Side-chain substitutions in a minibinder for a cyclophilin-like protein

A glutamate lies among aromatic rings on the strands of the cyclophilin TM1367-like domain-containing protein from Halobacteria. It shares this site with tryptophans, a tyrosine and an arginine, with loops at the edges. This protein was the target for variants of a 64-residue helical minibinder. Every structure and change in binding described here was predicted by computation, and none was measured.

The target sequence, possibly one domain of the protein: MSEADFVVTVDGTDIEATWVDESPETRSAIAEALPVEGEATRWGDELYFRIPVDTPAEANARAEVEPGTVAYWPQGNALCLFWGPTPASTGSEPRAASPVNVVARLDDIAPLSGLPDGGGATVRIVDC

The starting binder: ESLMNKVKKDLVRQIKKAKKSERVDTVERVAESWAPDYDDSKAYPEMVNELFLFYKELIKELDQ

Computed backbone of the complex, before any changes:
């Protein structure tokens, strides 16, 4: 039995993910919208793409996140994958351009860390 | 000159004056100040989205 809640596919490589309860309204909206996919934009060690979800920043929204964070960015209506520093970072921490709603964790960031510099990726997310 | 280019130029001016800690608030204020020029129910949200995307590229270049 799989322990994952959903799978994120980045250019054909699958990464398992587990929901967290930090942003319950946004988590629910995303779960109802699955499957989602798009051509994600690379921004430092972040990939993001627009999804058909429109929720406001929740009470726990924050700009600083952990490697392996899956989050929703209200200002861009985008789902974001973070695994390392971004242009907004002040040090080594992953950091969004503005506060995001954290919804999940990736089980393994190695496939993202191995992505070539620059360029986007096709990202798909499906529930298990 | 397109309306969106005017908004982007305004953002560049305001971001350059702002402290890093004020940048997000600055983007929001610029977007709101241009709201009267966007009276289509889809045009304003699309402008805000495009402005935040432009903002991400702007700070990447400013802080390199």
């Amino acid at each position: 039995m799989s322990e994952a809640d959903f799978v994120v596919t980045v250019d054909g490589t699958d990464i398992e993910a587990t929901w967290v309860d930090e942003s319950p309204e946004t988590r629910s909206a995303i779960a109802e919208a699955l499957p989602v996919e798009g051509e994600a934009t690379r921004w430092g060690d972040e990939l993001y793409f627009r999804i058909p979800v429109d929720t406001p920043a929740e009470a726990n929204a924050r700009a600083e996140v952990e490697p392996g964070t899956v989050a929703y960015w209200p200002q861009g209506n985008a789902l974001c994958l973070f695994w390392g520093p971004t242009p907004a970072s002040t040090g080594s921490e992953p950091r969004a351009a503005s506060p995001v709603n954290v919804v999940a964790r990736l089980d393994d960031i190695a496939p993202l860390s191995g992505l070539p510099d620059g360029g986007g990726a096709t990202v798909r997310i499906v529930d298990c | 000159e397109s309306l969106m280019n005017k908004v982007k130029k305004d953002l560049v001016r305001q971001i350059k004056k702002a402290k890093k800690s004020e940048r997000v608030d600055t983007v929001e204020r610029v977007a709101e100040s241009w709201a009267p020029d966007y009276d289509d129910s889809k045009a304003y949200p699309e402008m805000v989205n495009e402005l935040f995307l432009f903002y991400k590229e702007l700070i990447k270049e400013l802080d390199q």

The starting binder met the target mainly through its third helix. Its Lys56 reached the target's Glu46, with Phe52 and Leu53 against the nearby aromatic rings. Binder Asn49 lay at one end of this stretch and Ile59 and Lys60 at the other, while Val24, on the second helix, touched target Ser98. Each variant was built from the best design so far, and only improvements were carried forward.

With Ile59 to Val installed, the binder was predicted to be inferior to the start. Isoleucine had rested against the target's Trp43 and Ala88. Valine is one carbon smaller and may have filled that space less well, but the variant had no reliable modelled pose in which to check.

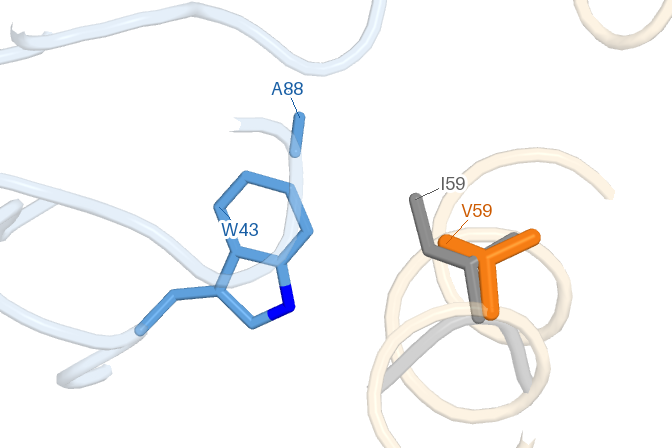
Binder Ile59 to Val, laid onto the earlier pose, with the old side chain gray, the new one orange, and target Trp43 and Ala88 blue. These views use one predicted model apiece and draw its polar contacts as dashes; some don't hold up in repeat predictions, and the text doesn't count them.

Lys56 to Leu, compared with the start, came out far worse in the prediction. Lysine had lain against target Trp43, Tyr48, Trp73 and Ala97, forming a salt bridge with Glu46 and a backbone hydrogen bond to Trp43. The variant could not be placed with confidence. Leucine offers hydrocarbon for the rings but no charge for the glutamate, a likely reason for the loss.

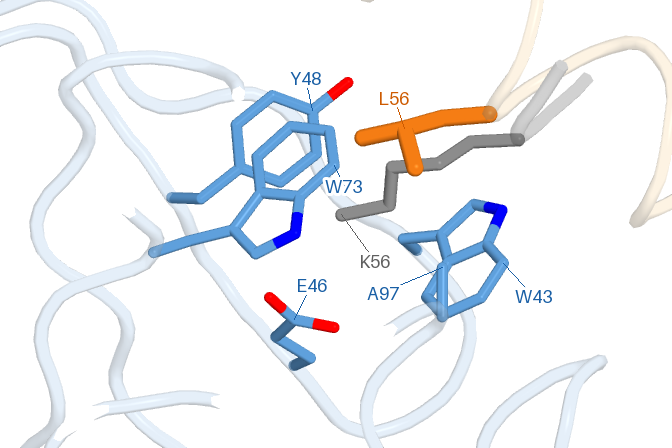
Binder Lys56 to Leu, with target Trp43, Glu46, Tyr48, Trp73 and Ala97.

The Lys60 to Trp change seemed to hurt predicted binding badly. Lysine had leaned on Pro87 in a target loop, and no dependable pose emerged with tryptophan. The rigid ring may have been too bulky, though that modest contact does not explain so large an effect.

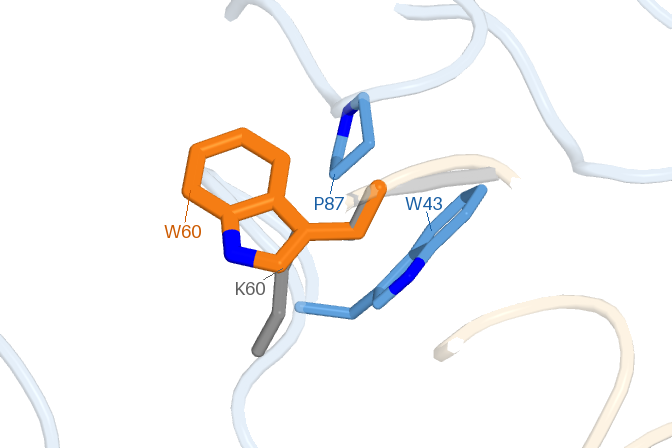
Binder Lys60 to Trp, laid onto the earlier pose, beside target Trp43 and Pro87.

Once Lys56 to Pro was introduced, the modelled interaction weakened sharply, and the binder's placement became uncertain. Proline cannot pair with target Glu46 or stretch along the aromatic rings. It also lacks the backbone NH that a helix uses for hydrogen bonding, so it may have distorted the third helix too.

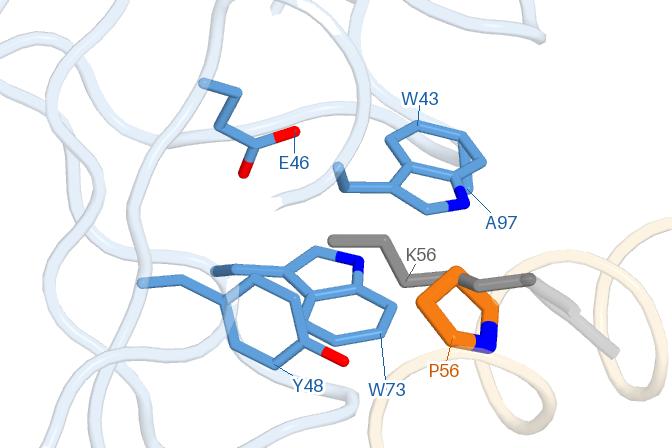
Binder Lys56 to Pro, with target Trp43, Glu46, Tyr48 and Trp73.

The Ile59 to Ala variant's engagement with the target was predicted to fade. No trustworthy pose was found, but alanine's lone methyl group would presumably cover less of target Trp43 and Ala88 than isoleucine had. The start remained the best design so far.

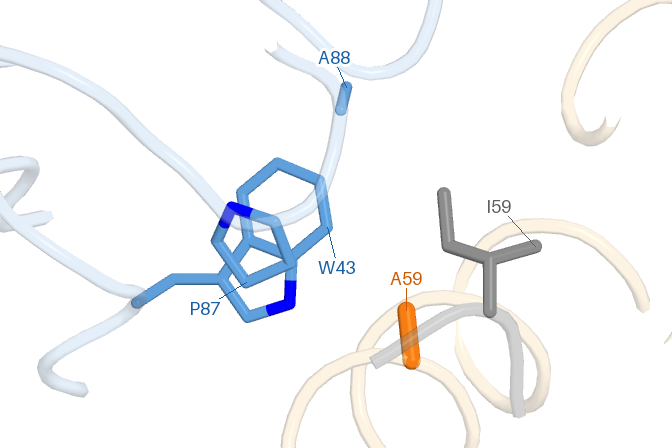
Binder Ile59 to Ala, near target Trp43, Pro87 and Ala88.

With Leu53 to Tyr in place, the design was computed to be a superior binder. Leucine had touched target Tyr48 and Trp73. Tyrosine kept both, extended to Arg50 and Gly76, and hydrogen-bonded to the Gly76 backbone. A flat ring with a polar tip plausibly suited a spot where aromatic side chains meet an accessible loop backbone. Tyr53 was carried forward.

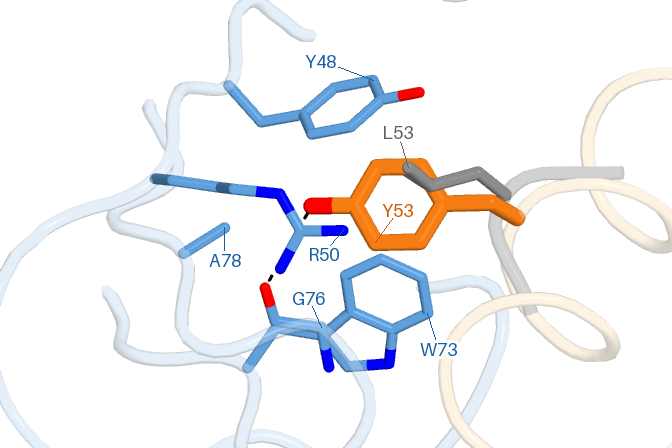
Binder Leu53 to Tyr, among target Tyr48, Arg50, Trp73 and Gly76.

Ile59 to Ala, now judged against the Tyr53 design, was predicted to bind worse. Isoleucine had nestled against target Trp43, Pro87 and Ala88, whereas alanine only grazed Trp43 and Pro87. Binder Lys60 also lost its contact with Pro87. New hydrogen bonds ran from binder Lys20 and Lys60 to the backbones of target Ser89 and Arg42, respectively, but apparently did not make up for the lost packing.

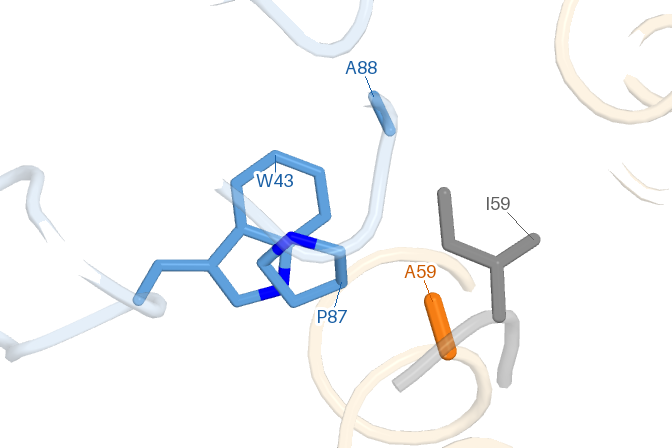
Binder Ile59 to Ala, with target Trp43, Pro87 and Ala88.

Changing Lys56 to Asp appeared to do great harm to computed binding, and left no credible pose. Aspartate is too short to follow lysine's path along the rings, and it would bring a negative charge toward target Glu46, probably replacing attraction with repulsion.

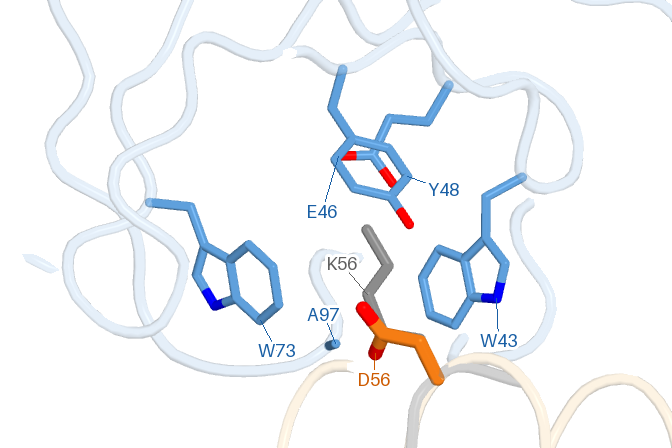
Binder Lys56 to Asp, laid onto the earlier pose, with target Trp43, Glu46, Tyr48 and Trp73.

When Ile59 to Val was introduced into the Tyr53 design, the predicted interaction weakened. Valine still met target Trp43 but no longer reached Pro87 or Ala88, and binder Lys60 came away from Pro87 as well. This supported the earlier suspicion that even a slightly smaller side chain underfilled the space between the target's tryptophan and its loop.

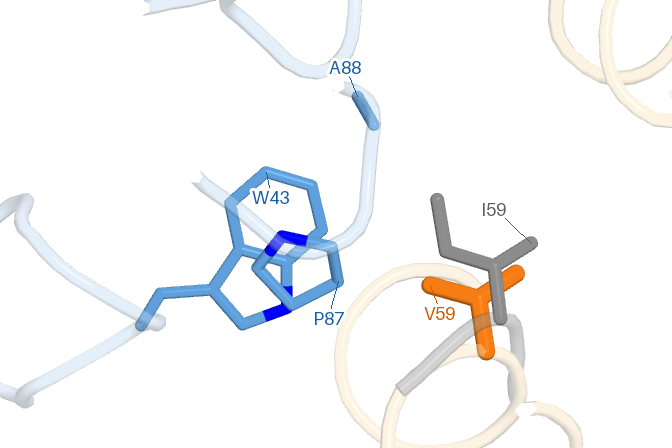
Binder Ile59 to Val, beside target Trp43, Pro87 and Ala88.

The Tyr53 to Ala variant's expected hold on the target fell steeply. Alanine removed the ring that had met target Tyr48, Arg50 and Trp73, along with any side-chain means of hydrogen bonding to Gly76. The binder could no longer be positioned reliably, which suggested that this residue served as an anchor.

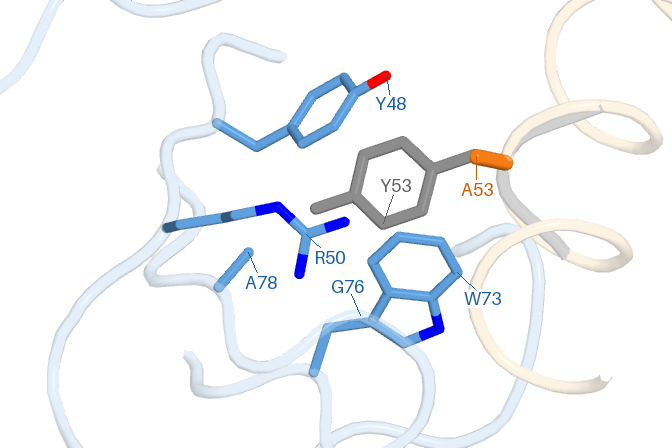
Binder Tyr53 to Ala, laid onto the earlier pose, with target Tyr48, Arg50, Trp73 and Gly76.

With Asn49 to Trp installed, the binder was modelled as poorer than the best design so far. In that design, asparagine had hydrogen-bonded to target Arg50 and the backbone of Gln75. Tryptophan instead lay against Arg50 and Gly76 and bonded to the Gly76 backbone. Meanwhile, binder Tyr53 lost touch with Arg50, and binder Tyr55 with target Ala97. The large ring may have made its contacts at its neighbours' expense.

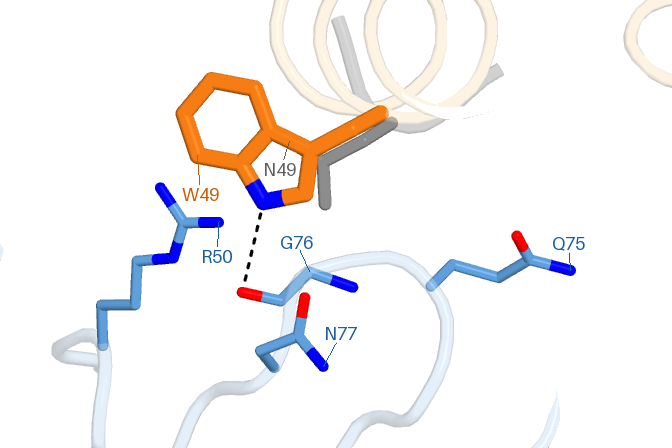
Binder Asn49 to Trp, near target Arg50, Gln75, Gly76 and Asn77.

Tyr53 to Trp, set against the best design so far, came out far better in predicted binding. Tryptophan kept the contacts with target Tyr48, Arg50 and Trp73 and the hydrogen bond to the Gly76 backbone, though it no longer pressed against that glycine. Binder Asn49 now touched Gly76 and bonded to its backbone, while binder Tyr55 and Ile59 lost target Ala97 and Ala88, respectively. These shifts alone do not explain the size of the gain. Perhaps the broader indole filled the site more snugly, with its NH standing in for tyrosine's hydroxyl. Trp53 was kept.

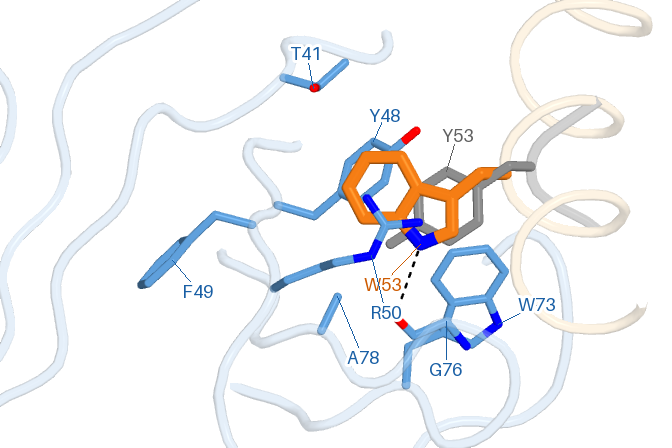
Binder Tyr53 to Trp, among target Tyr48, Phe49, Arg50, Trp73 and Gly76.

The Lys56 to Gln change seemed to hurt the Trp53 design severely in the model, and gave no convincing pose. Glutamine is fairly long and can donate hydrogen bonds, but it is neutral. Polarity alone was apparently no replacement for the salt bridge to target Glu46.

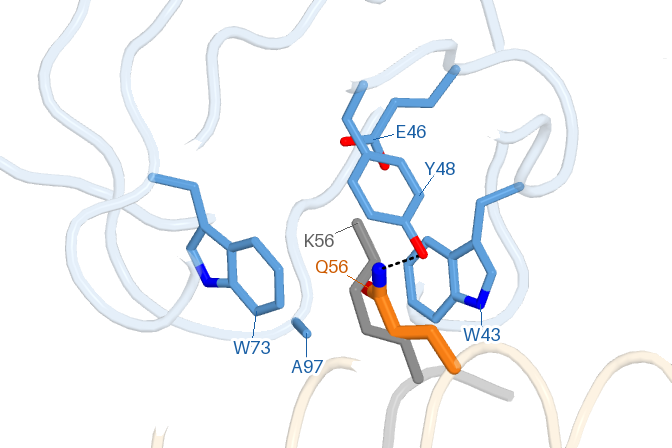
Binder Lys56 to Gln, with target Trp43, Glu46, Tyr48 and Trp73.

Once Lys56 to Glu was introduced, the computed interaction weakened greatly. The bound arrangement was again unresolved, but in the old pose this carboxylate would have faced the target's own Glu46. Reversing the charge would also forfeit any attraction between lysine's cation and the surrounding aromatic faces.

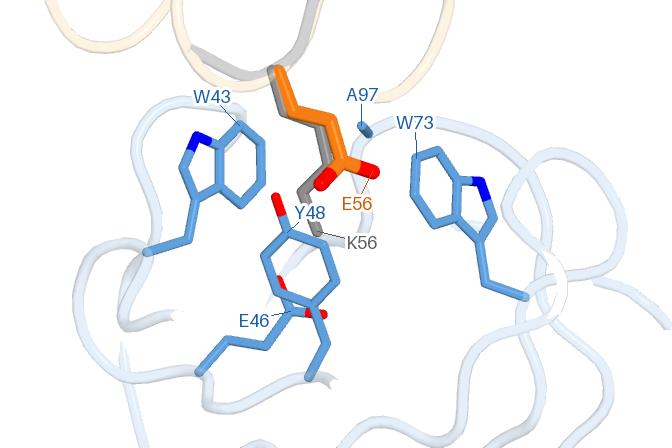
Binder Lys56 to Glu, laid onto the earlier pose, with target Trp43, Glu46, Tyr48 and Trp73.

The Trp53 to Asn variant's engagement was predicted to drop drastically. Where tryptophan had met target Tyr48, Arg50, Trp73 and Gly76, asparagine made no consistent contact, and the binder adopted a different pose. Asparagine can donate a hydrogen bond too, so a donor probably needed the reach and surface of a large ring to be useful here.

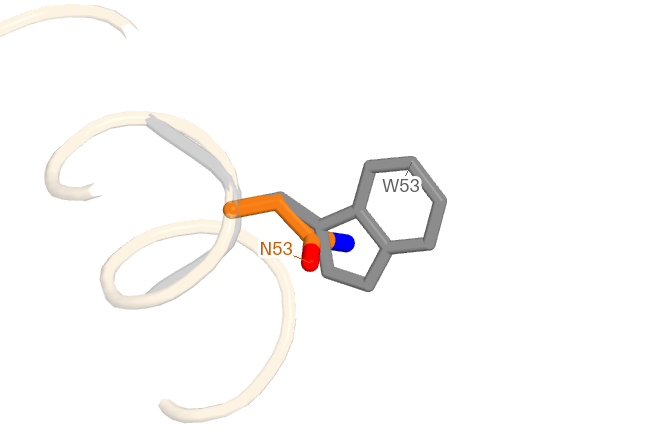
Binder Trp53 to Asn, with the old binder laid onto the new pose and no target residue close enough to draw.

With Asn49 to Val in place, the binder was predicted to be superior to the Trp53 design. Asparagine had hydrogen-bonded to target Arg50 and Asn77 and to the backbones of Gln75 and Gly76. Valine gave these up and retained only the packing against Gly76. Elsewhere, binder Glu28 gained a hydrogen bond to target Gln75, and the binder's own Glu46 formed a salt bridge with target Arg50. A compact nonpolar residue may have freed those partners without crowding its neighbours. Val49 was retained.

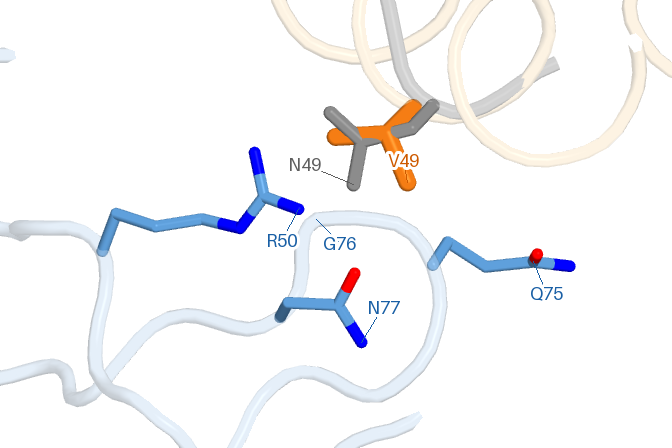
Binder Asn49 to Val, near target Arg50, Gln75, Gly76 and Asn77.

The best design overall differed from the start by Asn49 to Val and Leu53 to Trp, and was predicted to bind far better, with a confidently modelled interface.

Its sequence: ESLMNKVKKDLVRQIKKAKKSERVDTVERVAESWAPDYDDSKAYPEMVVELFWFYKELIKELDQ

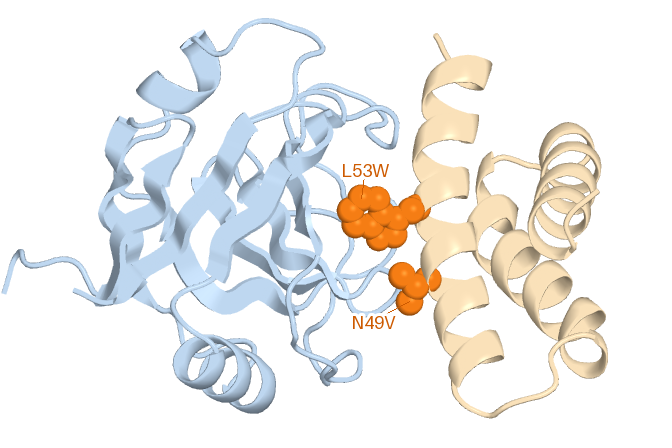
The whole final complex, with the target pale blue, the binder pale orange, and the substituted Val49 and Trp53 as orange spheres.

The predictions favored a helix anchored by binder positions 53 and 56. Position 53 did best with a large aromatic side chain able to donate a hydrogen bond, tryptophan ahead of tyrosine and tyrosine ahead of leucine. In the final model, Trp53 lay against target Tyr48, Phe49, Arg50 and Trp73 and bonded to the Gly76 backbone. Position 56 favored lysine over every replacement tried, probably because it combined a long hydrocarbon stem for the rings with a positive tip for target Glu46.

Around those anchors, the predictions preferred a compact valine at binder position 49 against target Gly76, isoleucine at 59 against Trp43, and lysine at 60 beside Trp43 and Pro87. Binder Val24, Glu28, Glu46 and Phe52 also made contacts but were never varied, so their preferences remained unknown. The choices to avoid, as modelled, were small side chains at 53, neutral or acidic residues or proline at 56, trimming the isoleucine at 59, and bulky tryptophan at 49 or 60.